The starting design was a 125-residue nanobody modelled against a DUF4258 domain-containing protein from Chloroflexota.

Target sequence: MSLRDIQERIQTNNYCLTRHALEECRARQIRLQDVKDAVSNGKVIETHVDDWGFDCFLVAGERFKGDVIHVACKIVEDVLQINMVYYPHPHLWEIDRKRKKR

Starting nanobody: QVQLQESGGGLVQPGGSLRLSCAASGFTPGRWLVGWFRQAPGKEREFVAASFWGGDKANYADSVKGRFTISTDNAKNTVYLQMNSLNSGDTAVYYCAAKKVDLGLYADDNDPVYWGQGTQVTVSS

Folding the sequences together gives this model.
């Protein structure tokens, strides 16, 4: 299924990060291993199809010590492309957006 | 400079077929995502089909799956859209589009999309 496909690509090093995702990781001191761990133990909390017809996923997972990060990614030509990595903002996600319907 | 020029549009009867062509030039080395979009009067432009240049997988909008086929021809530097079983809902201006995608780098919203001028397809009884 989609989560298994995402996790398999992490485990086989069949993934890449966009420049934006790399910049967010650097700014927040999120290590690449933290992203891999979060995806490996996480779950897909949102799905959609982008403007060019690619399946997109938002994965919520814990890095070390139970911290939750969000990893936005898509599968492009069998490579997992990680587009954004961020700490969820509890007030904005749970109060303001209520996981906006897609 | 990236340039895209569509051709092959026209008037066709319901149930008919048409093949659109998009002559492409100016692609820098790398991976290119190419596709077709369409816009009917009074509506927003919508996705139709996309494929990587030279790739064997394609994405299609649900409304055209099974009827339309995107393909590329390296020898002619051309992207095609084969349209079969046309109906009135397919009437629109069709645009060719291309976007450079680097799987090891940033293939995201900040990368430019190049557009053709469009070609009119009209399906009329």
């Amino acid at each position: 299924m989609s989560l298994r496909d995402i996790q398999e690509r992490i485990q086989t090093n069949n993934y890449c990060l966009t420049r934006h995702a790399l910049e967010e990781c650097r700014a927040r001191q999120i290590r690449l291993q933290d992203v891999k761990d979060a995806v490996s133990n996480g779950k897909v909390i949102e799905t959609h199809v982008d403007d060019w017809g690619f399946d997109c996923f938002l994965v919520a997972g814990e890095r070390f010590k139970g911290d939750v990060i969000h990893v936005a990614c898509k599968i492009v030509e069998d490579v997992l492309q990680i587009n954004m990595v961020y700490y969820p903002h509890p007030h904005l996600w749970e109060i303001d957006r209520k996981r906006k319907k897609r | 400079q990236v340039q895209l020029q569509e051709s092959g549009g026209g008037l066709v009867q319901p149930g008919g077929s048409l093949r659109l062509s998009c002559a492409a030039s100016g692609f820098t080395p790398g991976r290119w995502l190419v596709g077709w979009f369409r816009q009917a009067p009074g509506k927003e432009r919508e996705f139709v089909a996309a494929s990587f240049w030279g790739g064997d997988k394609a994405n299609y909008a649900d409304s055209v799956k099974g009827r339309f086929t995107i393909s590329t021809d390296n020898a002619k530097n051309t992207v095609y859209l084969q349209m079969n079983s046309l109906n009135s809902g397919d009437t629109a201006v069709y645009y060719c589009a291309a976007k450079k995608v680097d799987l090891g780098l940033y293939a995201d919203d900040n990368d430019p999309v190049y557009w053709g001028q469009g070609t009119q397809v009209t399906v009329s009884s």

Residues are numbered sequentially along each chain, not by an antibody scheme, and belong to the binder unless assigned to the target. All structures and outcomes were computed, and none was confirmed by experiment.

The nanobody gathered Leu33, Phe37, Phe47, Ala50, Ala97, Lys99 and Val113 around the target's loop residue Trp52. In CDR2, Asn59 hydrogen-bonded to that loop's backbone. Arg31 and Lys57 formed salt bridges with target Glu77 and Asp78, respectively, while CDR3 rested Tyr106 on target Thr18 and Arg19.

## Mutant 1: p.Phe52Val + p.Gly104Arg + p.Pro112Thr

Phe52 in CDR2 lay against target Phe54, Val76 and Glu77; in CDR3, Gly104 grazed target Cys16 and Pro112 had no stable partner. The mutant was expected to be a stronger binder and became the running best. Val52 kept only the Glu77 contact, but Leu105 reached target Tyr15, and Ala107 formed backbone hydrogen bonds with target Leu17 and Arg19. A better-seated CDR3 may explain the gain.

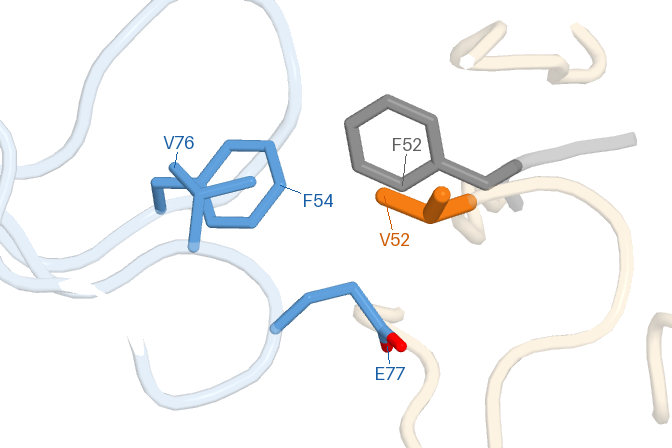
The site of p.Phe52Val with target Phe54, Val76 and Glu77, showing the old side chain in gray, the new in orange and the target in blue. Throughout, dashed lines are the polar contacts of just the one model drawn; a bond that most other predictions lack is treated as absent in the text.

## Mutant 2: p.Leu33Arg + p.Val52Ile + p.Asp56Phe

Leu33 in CDR1 touched target Trp52 and Phe54, Val52 met target Glu77, and Asp56 skimmed that same glutamate. A far weaker binder was expected, and no reliable complex emerged. Burying a charge against the aromatic pair may have been costly, although no substitution was isolated.

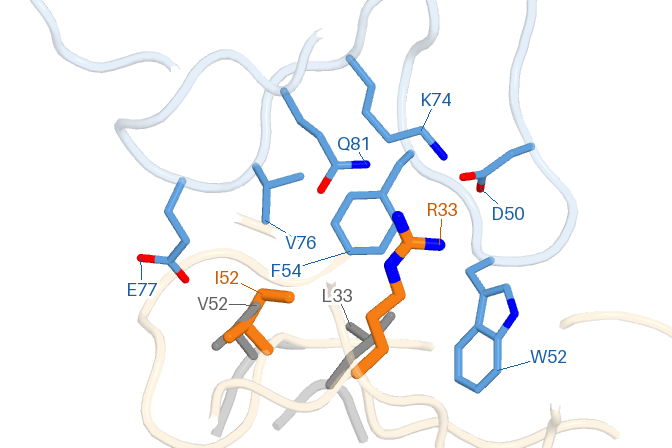
The sites of p.Leu33Arg + p.Val52Ile, with target Trp52, Phe54 and Glu77.

## Mutant 3: p.Val52Ser + p.Leu103Arg + p.Leu105Thr

Val52 contacted target Glu77, Leu103 covered target Val76 and Val79, and Leu105 lay along target Tyr15 with a backbone bond to target Leu17. This combination was expected to bind much more weakly. Its placement was uncertain, but arginine plausibly suited the nonpolar valines poorly.

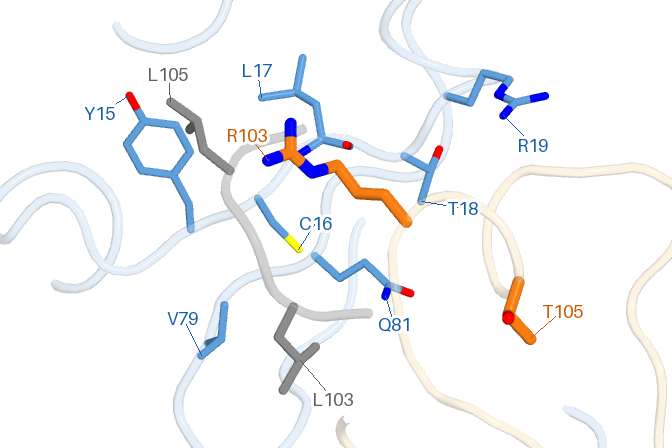
The sites of p.Leu103Arg + p.Leu105Thr, overlaid on the earlier pose, with target Tyr15, Leu17 and Val79.

## Mutant 4: p.Val34Ile

Val34 in CDR1 only brushed target Trp52. Expected binding was essentially unchanged, and the substitution was not kept. Isoleucine remained equally peripheral, and a new contact between Asp109 and target Thr18 brought no evident benefit.

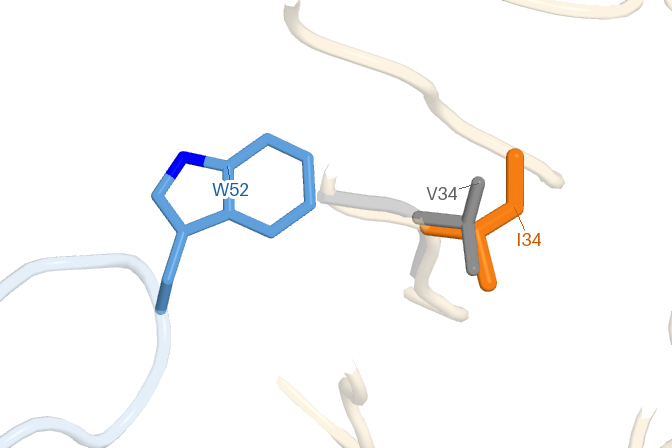
The site of p.Val34Ile, with target Trp52.

## Mutant 5: p.Val52His + p.Lys57Tyr

Val52 sat against target Glu77, while Lys57 paired with target Asp78 near the like-charged target Arg9. The prediction was for a much weaker binder, with no dependable pose. Tyrosine could not preserve the salt bridge, though histidine may also have contributed.

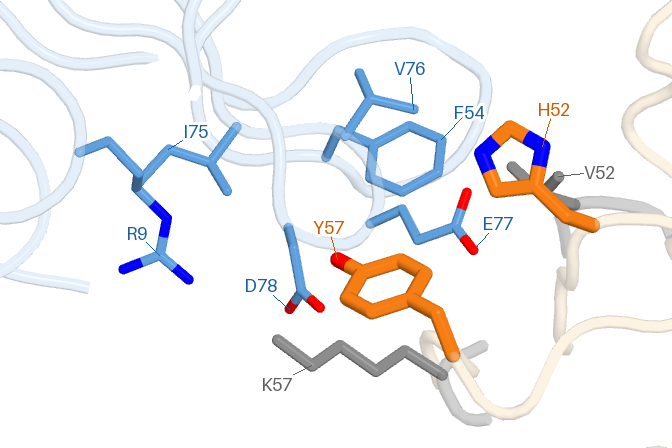
The sites of p.Val52His + p.Lys57Tyr, with target Arg9, Glu77 and Asp78.

## Mutant 6: p.Arg104Tyr

Arg104 made only glancing contact with target Cys16 and Leu17. With tyrosine there, the nanobody was expected to be a far weaker binder. Local contacts stayed marginal, but Asp109 lost its hydrogen bond to the backbone of target Arg19, suggesting an indirect effect on CDR3.

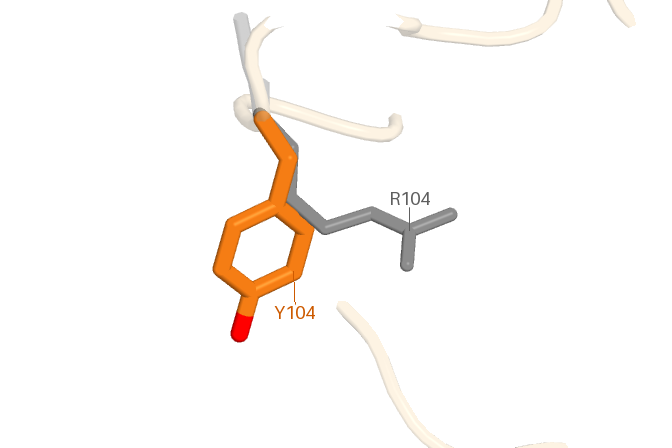
The site of p.Arg104Tyr, with no target residue near enough to draw.

## Mutant 7: p.Leu33Val

Leu33 rested on target Trp52 and Phe54. The mutant was expected to bind about as well and was set aside. Valine reached both rings, so a smaller aliphatic side chain apparently sufficed, even with Lys99 now near the like-charged target Lys74.

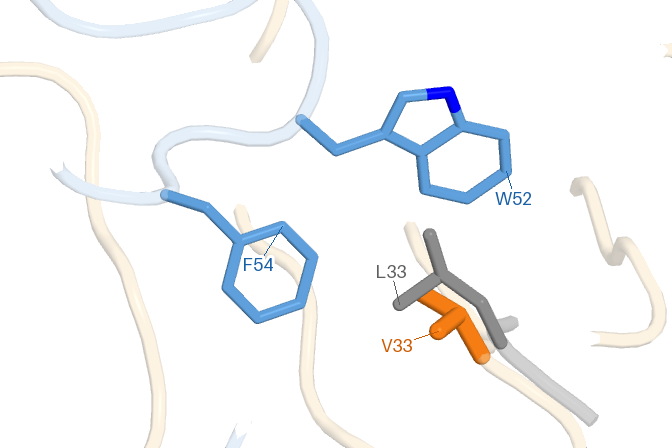
The site of p.Leu33Val, with target Trp52 and Phe54.

## Mutant 8: p.Trp53Leu

Trp53 in CDR2 had no lasting contact with the target. Its replacement was expected to give a stronger binder and was carried forward. Leucine found no partner either; Asp109 gained packing against target Arg19, but the contacts offered no direct explanation.

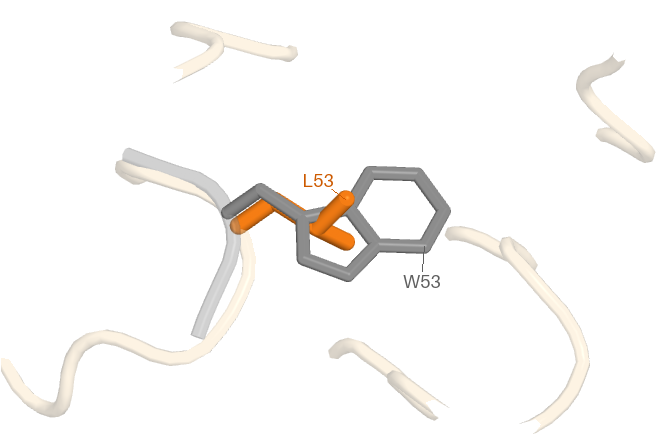
The site of p.Trp53Leu, with no target residue within drawing range.

## Mutant 9: p.Ala50Val + p.Lys57Ile + p.Asp109Ala

Ala50 adjoined target Trp52, Lys57 paired with target Asp78, and Asp109 hydrogen-bonded to the backbone of target Arg19 and His20. Far weaker binding was expected, and the complex could not be placed with confidence. Two polar anchors were removed while bulk was added beside the tryptophan, and any of these could have been responsible.

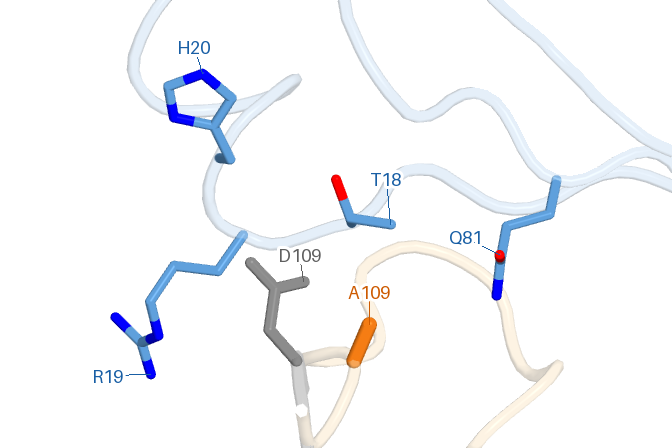
The site of p.Asp109Ala, with target Thr18, Arg19 and His20.

## Mutant 10: p.Ala58Thr

Ala58 in CDR2 made no steady contact with the target. The mutant was expected to be a weaker binder than the running best. Threonine also stayed clear, but target Trp52 exchanged contact with Ala50 for contact with Ala97, perhaps reflecting a small shift in its pocket.

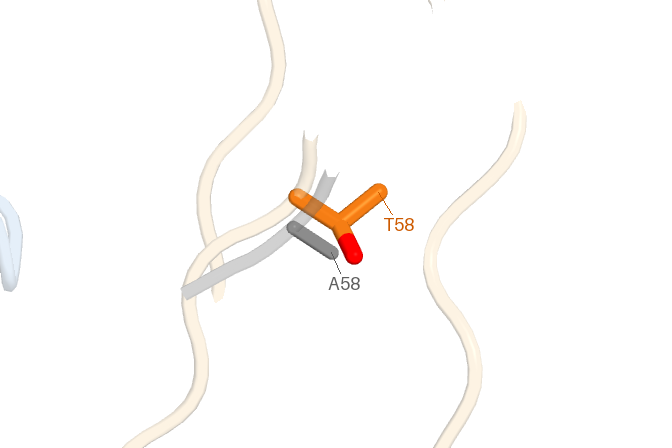
The site of p.Ala58Thr, with no target residue close enough to show.

## Mutant 11: p.Leu33Met + p.Asn59Gln + p.Leu105Glu

Leu33 touched the target's aromatic pair, Asn59 bonded to the backbone of target Trp52, and Leu105 engaged target Tyr15 and Leu17. Together the substitutions were expected to weaken binding greatly. Methionine preserved its contacts, but glutamine lost the hydrogen bond, glutamate disengaged, and Asp109 released target Arg19 and His20. These losses in both CDR2 and CDR3 probably underlay the decline.

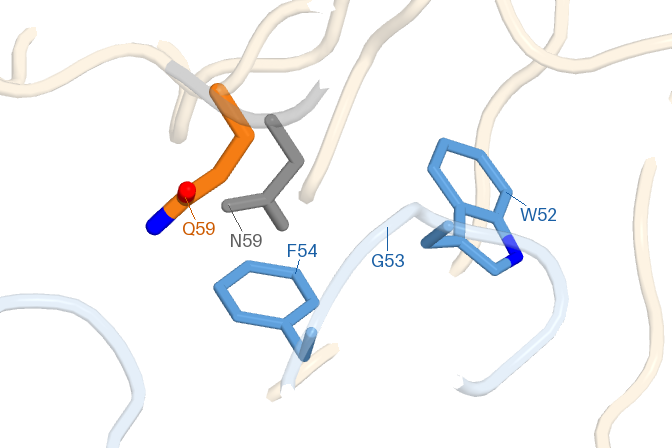
The site of p.Asn59Gln, with target Trp52, Gly53 and Phe54.

## Mutant 12: p.Val52Phe

Val52 touched only target Glu77. Restoring phenylalanine left expected binding about level, so valine stayed. The ring regained target Val76 without clear benefit, suggesting that the first mutant owed more to its CDR3 substitutions.

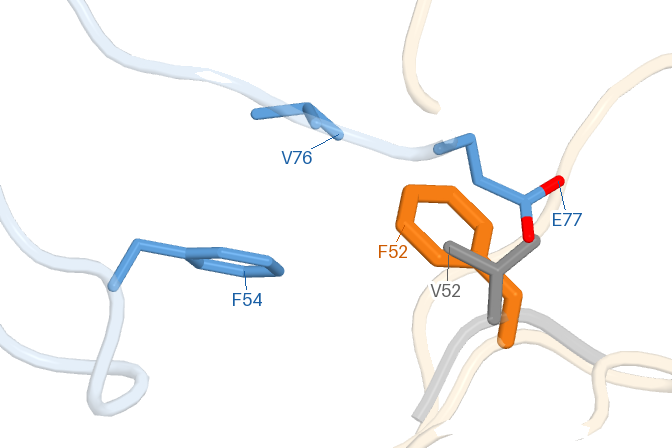
The site of p.Val52Phe, with target Phe54, Val76 and Glu77.

## Mutant 13: p.Leu105Arg

Leu105 lay on target Tyr15 and shared a backbone bond with target Leu17. The mutant, expected to be a stronger binder, became the running best. Arginine kept both interactions and added hydrogen bonds to Tyr15 itself and to the backbone of target Asn13 and Tyr15. Its long stem and hydrogen-donating tip apparently outweighed some contacts lost by Ala107 and Asp109.

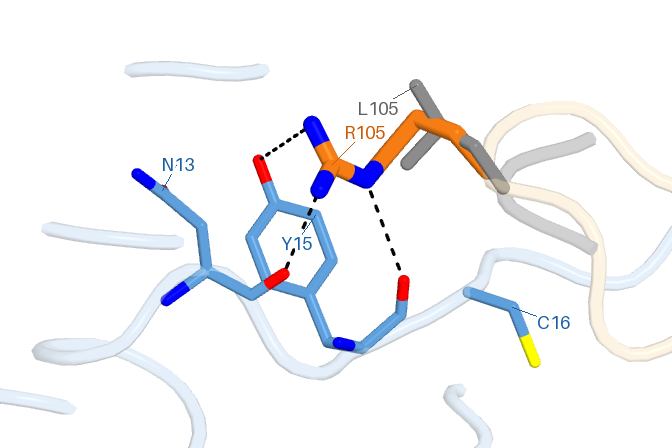
The site of p.Leu105Arg, with target Asn13, Tyr15 and Cys16.

## Mutant 14: p.Tyr106Asn + p.Asn110Ser

In CDR3, Tyr106 now leaned on target Leu22 and Leu32, and Asn110 grazed target Arg19. A stronger binder was expected, and both substitutions were retained. Neither new residue held a steady contact, and the backbone bonds to target Leu17 disappeared. However, the backbones of Asp56 and Lys57 gained hydrogen bonds to target Glu77, suggesting a resettling that favored CDR2.

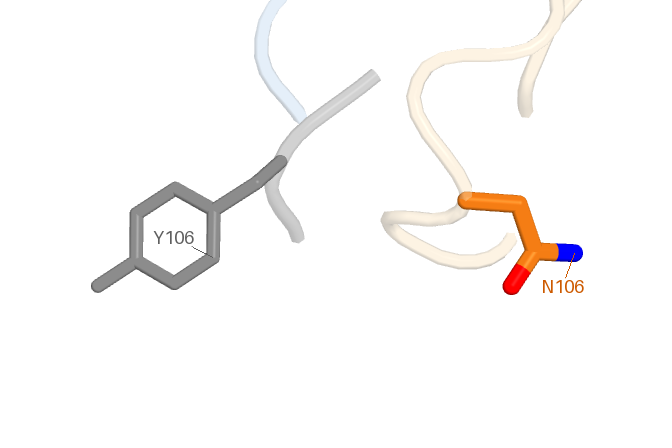
The site of p.Tyr106Asn, with the old binder overlaid on the new pose and no target residue near enough to draw.

## Mutant 15: p.Val52Lys

Val52 still abutted target Glu77. The lysine mutant was expected to be a much weaker binder. Lysine touched the glutamate without forming a salt bridge; Arg31 formed one instead, while Asp56 and Lys57 lost their backbone bonds to it. Those bonds seemingly mattered more than additional charge pairing.

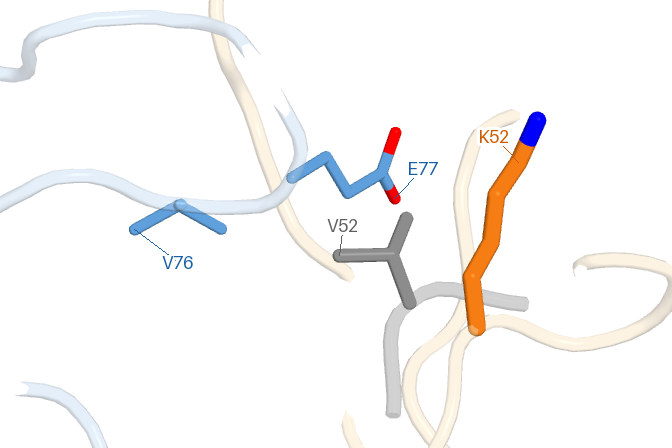
The site of p.Val52Lys, with target Val76 and Glu77.

## Mutant 16: p.Asn59Tyr + p.Ala107Glu

Asn59 hydrogen-bonded to the backbone of target Trp52 and Gly53, while Ala107 skimmed target Arg19 and Leu22. Expected binding fell sharply. Tyrosine bonded to the backbone of target Glu77 instead, glutamate barely reached Arg19, and Arg105 lost its bonds to target Asn13 and Tyr15. As in mutant 11, a larger residue at position 59 lost the original backbone grip, though neither mutant isolated that effect.

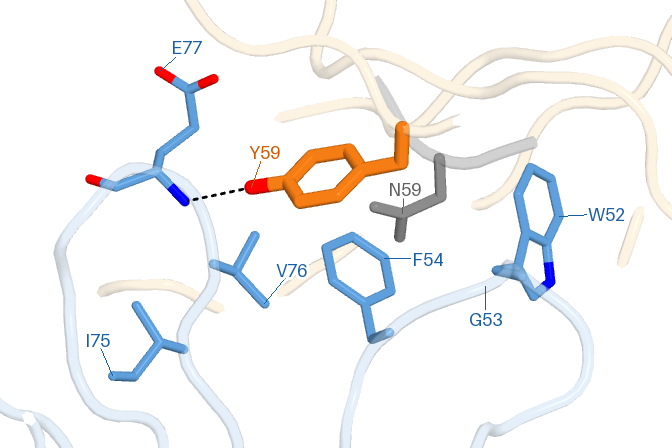
The site of p.Asn59Tyr, with target Trp52, Gly53, Phe54 and Glu77.

## What the predictions favored

The best design overall was mutant 14, which carried p.Phe52Val + p.Trp53Leu + p.Gly104Arg + p.Leu105Arg + p.Tyr106Asn + p.Asn110Ser + p.Pro112Thr. It had a confidently modelled interface and was expected to be a far stronger binder than the starting nanobody.

Final sequence: QVQLQESGGGLVQPGGSLRLSCAASGFTPGRWLVGWFRQAPGKEREFVAASVLGGDKANYADSVKGRFTISTDNAKNTVYLQMNSLNSGDTAVYYCAAKKVDLRRNADDSDTVYWGQGTQVTVSS

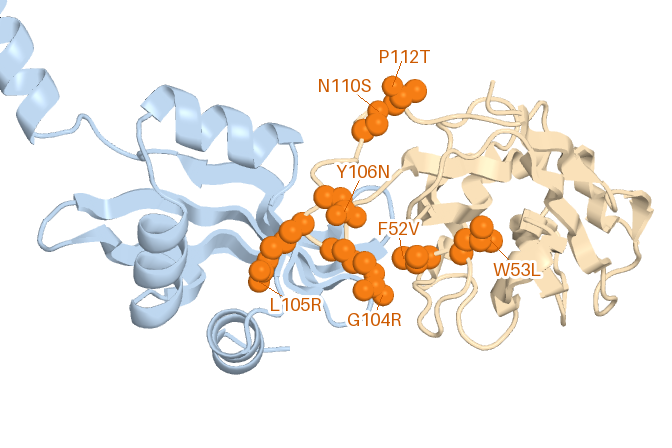
The final complex, with the target in pale blue, the binder in pale orange and side chains differing from the start as orange spheres.

The predictions favored a largely nonpolar pocket for target Trp52, built from Phe37, Phe47, Ala50, Lys99, Val113 and leucine or valine at position 33, with a compact Asn59 bonding to the adjacent target backbone. Near target Glu77 and Asp78, they favored valine or phenylalanine at position 52, backbone bonds from CDR2 and a positive Lys57. In CDR3, Leu103 covered the target's valines, Arg105 donated hydrogen bonds around target Asn13 and Tyr15, and Asp109 held the backbone of target Arg19.

Lysine at position 52, tyrosine at 104 and, less severely, threonine at 58 were each disfavored on their own. Arginine at 33 or 103, larger residues at 59, glutamate at 105 and removal of Lys57 or Asp109 were also best avoided, although that evidence came only from combined substitutions.